# Substitutions in a nanobody against a bacterial nucleotidyl transferase domain

The starting design is a 112-residue nanobody with no reliable predicted placement on its target, a bacterial polymerase nucleotidyl transferase domain-containing protein. All structures and binding effects here are computed, and none is measured.

Target sequence: MDKKEILEAISRQKLYLHEKYHVKNIGVFGSVARDEQTENSDVDVLVEFESPIGFFEFVRMEDFLSGILRKKVDLVSRKALKSAMKDDVLKETIYV

Starting nanobody: EVQLVESGGGLVQAGGSLRLSCVASGITISGRPMAWYRQPPGNERDWVATIDDDGTYYADSVKGRFTVSRDNAKNTLYLQMNSLEPEDTATYYCWDPKLNIWGQGTLVTVSS

Predicted starting complex, target first:
């Protein structure tokens, strides 16, 4: 999957993820966002929630996205971003 | 070969009801997320409803009017649509998100 295909696949899920997991915003950062991905690259996904979800729901959401993309997804909550990384991640994130 | 085949679309007056069916072949739909989308004329496909093992989920525009369900013995996904409005006019598709497989669609036209 290229960057466009990855973004489209996530975009089709956005409203479902909002209803089930309280997702407010979701986007891609990292090597995919920079067009530097290889065939084996993980997909870094940034997510913001309208309300808190549990650890198990977070893992299930990550697994769901990995299944759809047929790639390992590293799901990162915006609230969990370390301050040192925050500006760089937010600047490069492509939201769907 | 995996196929999803929608049926049950047609012309209905506002306030009316329709039930759409999606018969799956080549996969078993139980235990996996299955979804309904719709594409209004000249617009993009919009999410309508999803059923999975945890429950059913709906777009705000259809909550309280539409119900997604499935019959595992018939390998069939359903969408019950009540209190139809002209803005519900669209081609309705069933979708398997894990395989990224769509049906051919069934047209629903709601007249005022």

Residues are numbered sequentially along each chain, not by an antibody scheme. Each mutant is made from the baseline, the best design so far, and compared with it.

## Y57N

Q: What does Y57N do to the predicted strength of the complex?

A: It weakens it, so the baseline stays. A small amide replaces an aromatic ring in the binder's CDR2 loop. Neither design has a dependable pose, so contacts cannot explain the loss.

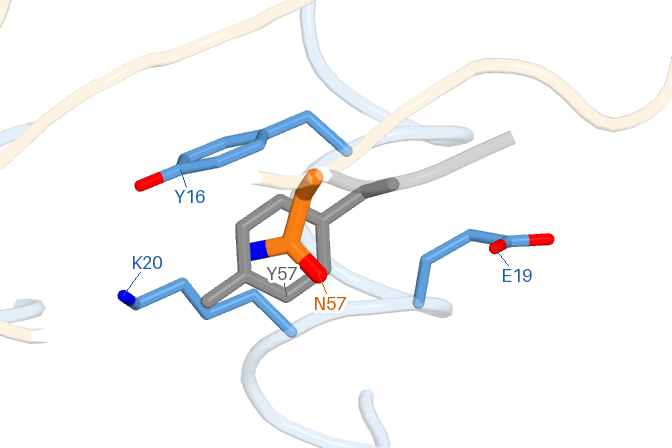
Y57N beside target Tyr16, Glu19 and Lys20, with the old side chain gray, the new one orange and target residues blue. Only one of the repeated predictions is pictured each time, with dashes for its possible hydrogen bonds; the text follows the consensus of the predictions, so the two can differ.

## T50G

Q: Is the T50G mutant expected to bind better or worse than the baseline?

A: Worse, and it is dropped. Glycine removes the side chain of CDR2 Thr50 and makes the backbone more flexible, but with both poses uncertain, no particular contact can be blamed.

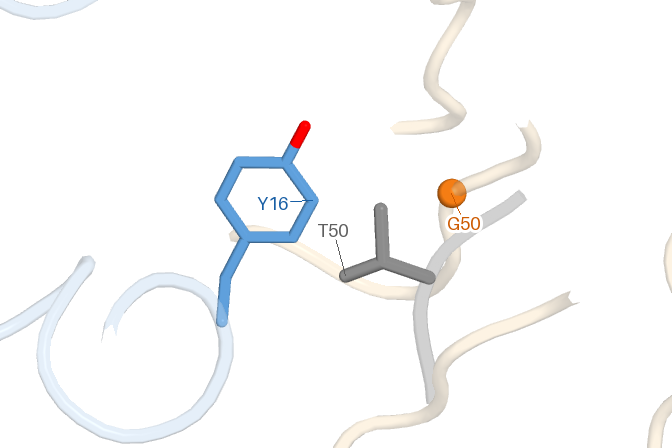
T50G near target Tyr16.

## D54G + W95R

Q: Is predicted binding gained or reduced with D54G + W95R?

A: Reduced, and neither substitution is kept. CDR2 loses a negative charge while CDR3 trades a large ring for a positive charge. The placement remains unresolved, and the two effects cannot be separated.

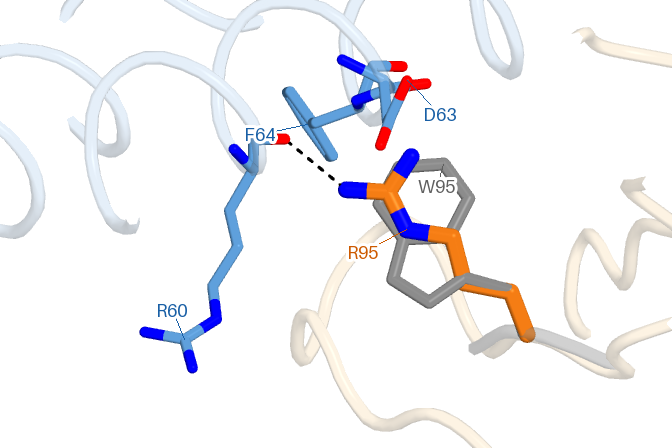
W95R with target Arg60, Asp63 and Phe64, the old binder laid onto the new pose.

## P97W

Q: For modelled binding, is the P97W mutant an upgrade or a downgrade?

A: A large upgrade, and it becomes the baseline. With proline at this CDR3 position, the binder has no settled pose. Trp97 lies against target Phe64, Gly67 and Ile68 and hydrogen-bonds to the backbone of Phe64. Glycine leaves room on a helix surface, and the broad indole ring plausibly anchors the binder by covering that spot and its nonpolar neighbours.

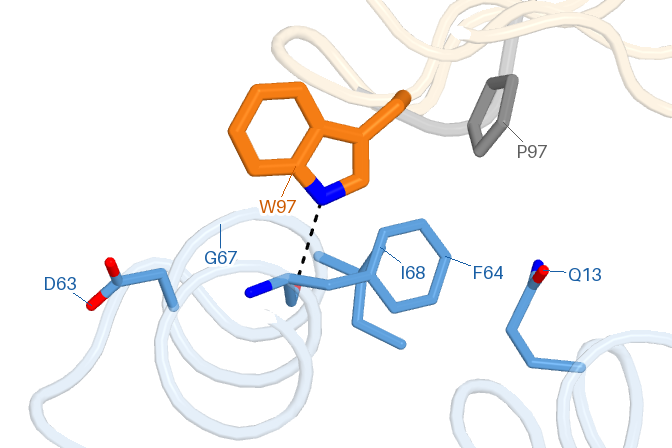
P97W with target Gln13, Asp63, Phe64, Gly67 and Ile68.

## Y57W

Q: Does the Y57W mutant gain or lose predicted affinity?

A: Neither; it is about the same, and tyrosine stays. Binder Tyr57 now rests against target Tyr16, Glu19 and Lys20, and tryptophan meets the same residues. Either ring seems able to cover the target's tyrosine and the carbon stems of its charged neighbours.

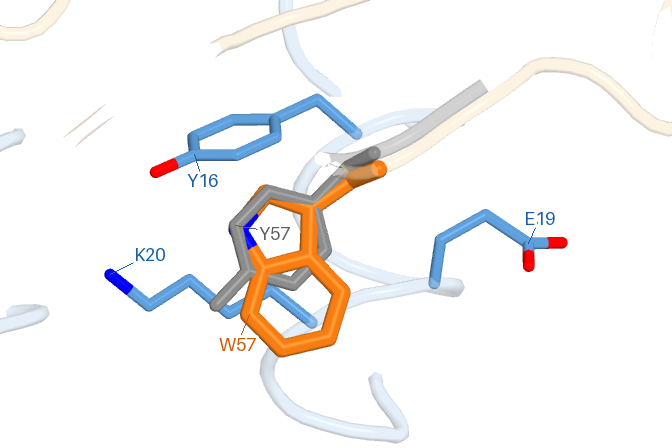
Y57W against target Tyr16, Glu19 and Lys20.

## L99W

Q: In the model, does L99W tighten or loosen the complex?

A: It tightens it, and Trp99 joins Trp97 in the baseline. Leucine and tryptophan at this CDR3 position both only graze Arg70, in a target loop. However, the backbone of binder Lys98 gains a hydrogen bond to Arg70, so the benefit may come indirectly from how CDR3 sits.

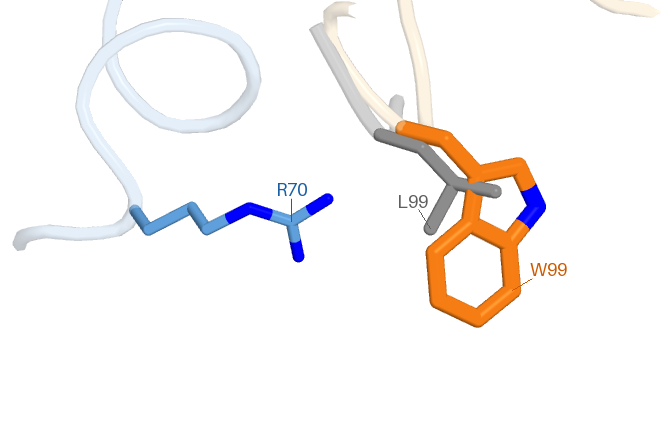
L99W near target Arg70.

## Y57D

Q: How does Y57D affect the predicted strength of the complex?

A: It weakens it greatly and is discarded. Binder Tyr57 covers target Tyr16, Glu19 and Lys20, whereas the aspartate mutant cannot be placed reliably. Losing the ring probably matters, which would also fit the earlier asparagine result, and a negative charge near Glu19 may add repulsion.

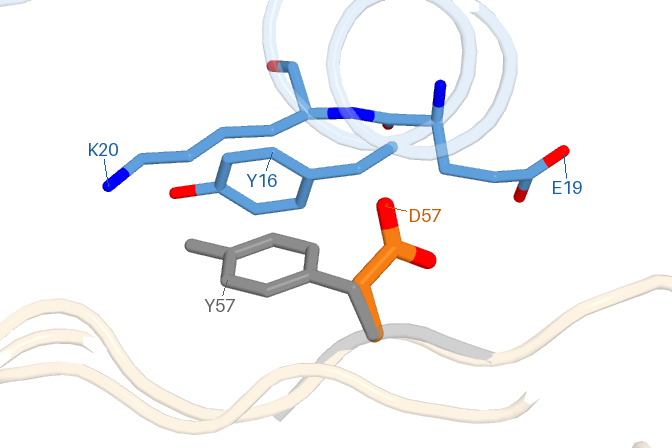
Y57D with target Tyr16, Glu19 and Lys20, the mutant laid onto the earlier design's pose.

## D52E

Q: Is the D52E mutant predicted to bind better or worse than the baseline?

A: Far worse, so aspartate stays. Asp52 in CDR2 hydrogen-bonds to target Tyr16 and forms a salt bridge with Lys20. Glutamate keeps both, leans on Lys20 and adds a salt bridge to target Arg60, while binder Asn100 gains a hydrogen bond to the backbone of target Ile68.

Yet binder Tyr57 loses contact with Tyr16 and Glu19, and binder Asp54 no longer nestles against Lys20. The extra methylene seems to displace its neighbours, costing more than the new bonds repay.

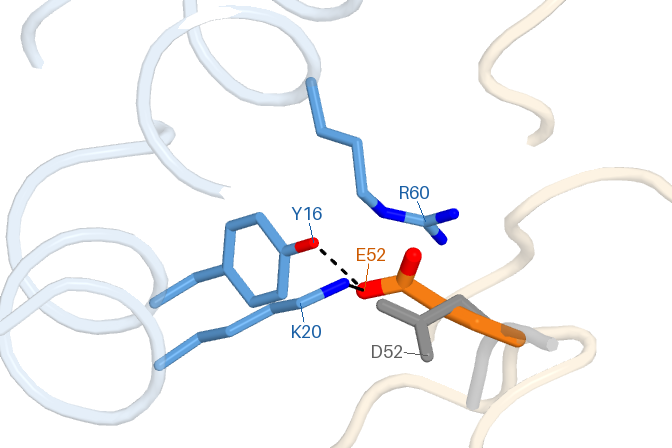
D52E with target Tyr16, Lys20 and Arg60.

## Y57H + N100A

Q: Does Y57H + N100A raise or reduce predicted binding?

A: It reduces it sharply, and the pair is dropped. In the baseline, binder Tyr57 covers target Tyr16, Glu19 and Lys20, while CDR3 Asn100 just brushes target Met1, Ile68 and Arg70. The mutant has no trustworthy pose. Histidine's smaller, more polar ring may be a poor stand-in, but the alanine could also contribute.

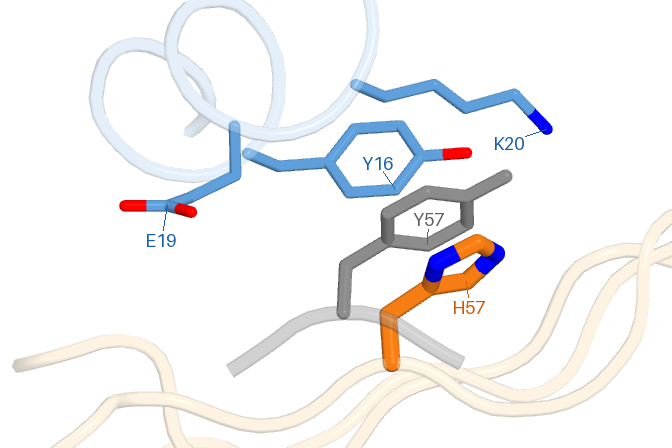
Y57H with target Tyr16, Glu19 and Lys20.

## D52S

Q: Is D52S an upgrade or a downgrade for expected binding?

A: A downgrade, leaving the baseline unchanged. Binder Asp52's bonds to target Tyr16 and Lys20 disappear, and the nanobody adopts a different pose in which Ser52 only skims target Tyr95. Serine lacks the charge and glutamate is longer, which suggests that this position needs both an acid and a short reach.

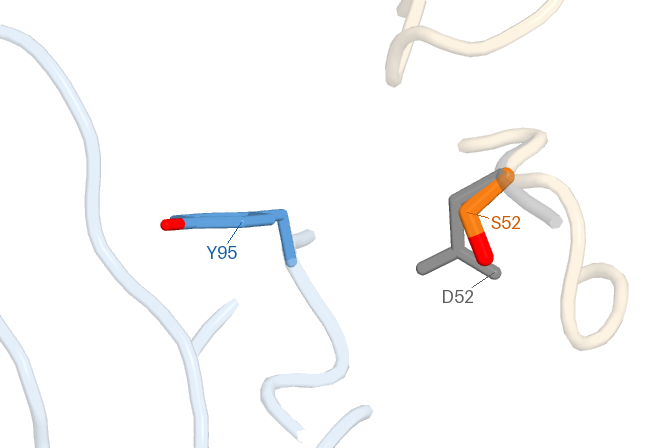
D52S near target Tyr95, the old binder laid onto the new pose.

## P33F

Q: Does the P33F mutant gain or lose affinity in the prediction?

A: It loses a great deal and is set aside. Pro33 in CDR1 sits against target Phe64. Phenylalanine touches both Phe64 and Tyr16, and the backbone of binder Trp99 gains a hydrogen bond to target Arg70. However, binder Tyr57 parts from target Glu19, and binder Trp95 from target Gln13. The bulky ring may act as a wedge where proline fits snugly.

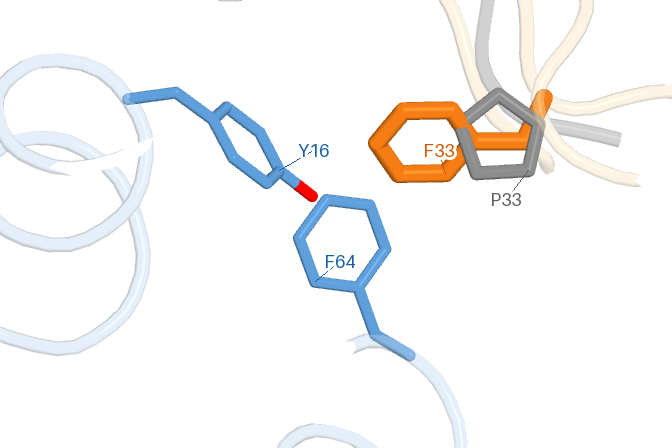
P33F with target Tyr16 and Phe64.

## D54G

Q: Does D54G alone tighten or loosen the modelled complex?

A: It loosens it, so Asp54 is retained. This CDR2 aspartate lies against target Lys20 and forms a salt bridge with it, while glycine makes no lasting contact. The lysine appears to be best served by both binder acids, Asp52 and Asp54.

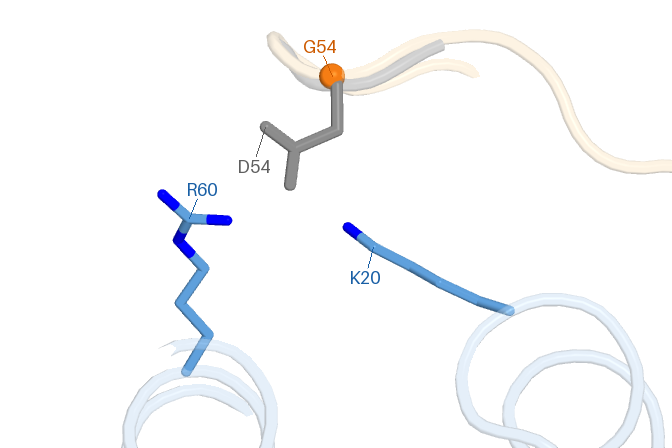
D54G near target Lys20 and Arg60.

## Y57W + W99E

Q: What does Y57W + W99E do to the complex's computed strength?

A: Nothing notable, and the baseline stands. Binder Trp57 again covers target Tyr16, Glu19 and Lys20. Where Trp99 only grazes target Arg70, Glu99 hydrogen-bonds to it through its backbone, with no salt bridge appearing. Binder Lys98 loses its own backbone bond to Arg70, and binder Asn100 gains a bond to the backbone of target Ile68. Since Y57W alone is neutral on an earlier baseline, position 99 probably does not require a ring.

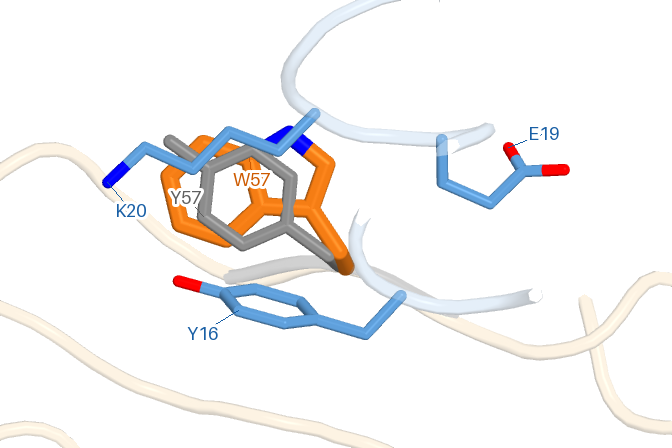
Y57W, in the double mutant, against target Tyr16, Glu19 and Lys20.

## T50M

Q: Would the T50M mutant bind better or worse than the baseline, according to the model?

A: Far worse, and threonine remains. Binder Thr50 touches target Tyr16. Methionine also reaches target Phe64, and binder Trp99 gains a backbone hydrogen bond to target Arg70. But binder Trp95, Trp97 and Trp102 lose their contacts with target Gln13, Ile68 and Arg12, respectively. Given that glycine also fares worse, the position seems to suit a compact side chain that fills the gap without crowding it.

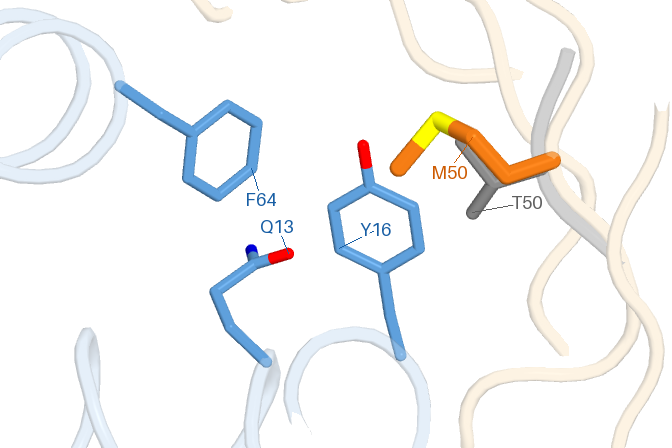
T50M with target Gln13, Tyr16 and Phe64.

## W97V

Q: Is computed binding gained or reduced with W97V?

A: Greatly reduced, so valine is not adopted. It still touches target Phe64 but gives up tryptophan's backbone hydrogen bond to that residue and its contacts with Gly67 and Ile68. The backbone bond to target Arg70 shifts from binder Lys98 to Trp99, and binder Trp102 leaves target Arg12. The likely cost is that this part of the helix is uncovered with nothing to compensate.

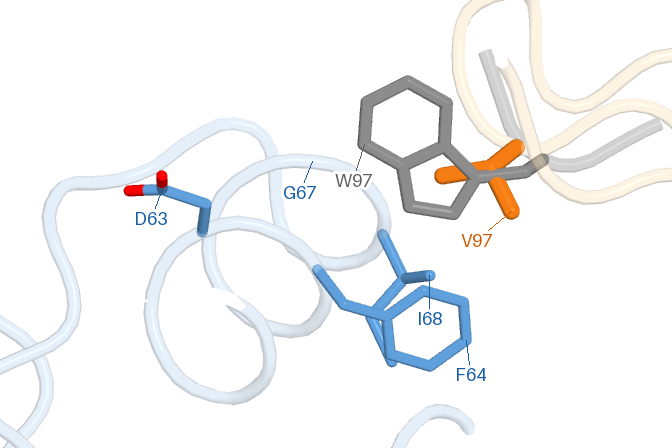
W97V with target Asp63, Phe64, Gly67 and Ile68.

## W97S + N100L

Q: For predicted binding, is W97S + N100L an upgrade or a downgrade?

A: An upgrade, and both substitutions are kept. Binder Ser97 only brushes target Phe64 and Ile68, giving up tryptophan's broad contact and hydrogen bond. Meanwhile, binder Leu100 settles against target Ile68 and Arg70, which asparagine merely grazes. Leucine suits the nonpolar isoleucine and the arginine's carbon stem, so it may supply the hold that the W97V mutant lacks. Neither substitution is tested alone, however, so the credit belongs to the pair.

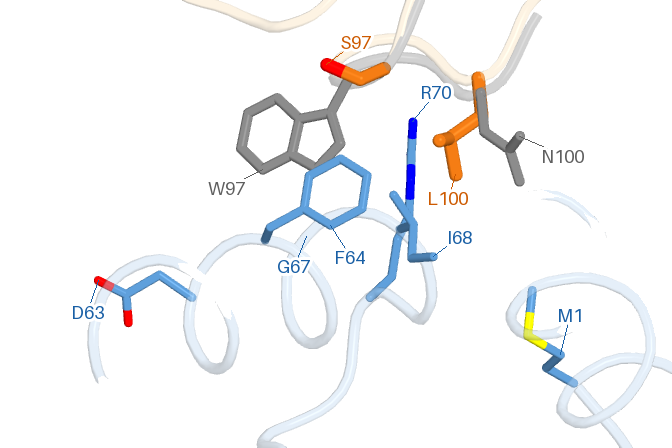
W97S + N100L with target Met1, Asp63, Phe64, Gly67, Ile68 and Arg70.

## The resulting design

The best design overall carries P97S + L99W + N100L, all in CDR3. It has a confidently modelled interface and is predicted to bind far better than the start.

Final nanobody: EVQLVESGGGLVQAGGSLRLSCVASGITISGRPMAWYRQPPGNERDWVATIDDDGTYYADSVKGRFTVSRDNAKNTLYLQMNSLEPEDTATYYCWDSKWLIWGQGTLVTVSS

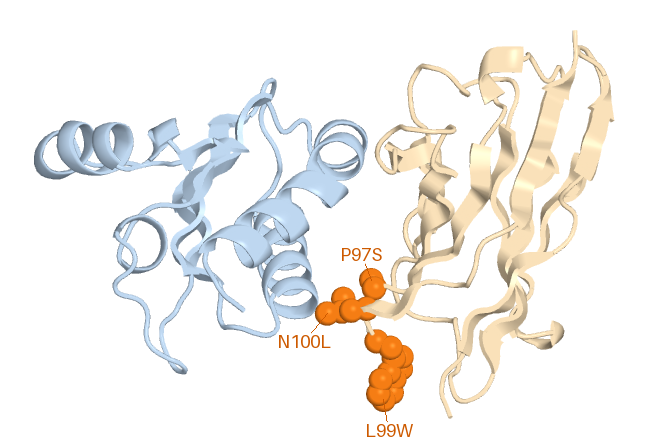
The whole final complex, with the target pale blue, the binder pale orange and the side chains that differ from the start as orange spheres.

## What this target wants from a binder

Around the target's helical Tyr16, Glu19 and Lys20, the predictions favor a large aromatic residue at binder position 57, either tyrosine or tryptophan, and aspartates at 52 and 54 to pair with the lysine. Compact Thr50 and Pro33 fit against target Tyr16 and Phe64, respectively.

Near target Ile68, they favor a substantial nonpolar side chain from CDR3: Trp97, or better, Leu100 paired with Ser97. Target Arg70 hydrogen-bonds to the backbone of binder residues 98 and 99. Tryptophan at 99 is preferred to leucine, though glutamate appears tolerable.

Other modelled contacts are not tested individually. Binder Trp95 meets target Gln13 and Ile68. In the framework, Tyr37 hydrogen-bonds to target Gln13 and the Arg12 backbone, Trp47 covers target Leu15, Tyr16 and Glu19, and Trp102 rests on Arg12. Binder Lys63 forms a salt bridge with Glu19, although binder Asp60 puts a like charge nearby.

The predictions argue against small polar residues at 57, lengthening or neutralizing Asp52, glycine at 50 or 54, and shrinking Trp97 without support elsewhere. They also disfavor extra bulk at 33 or 50, where new contacts come at the expense of existing ones.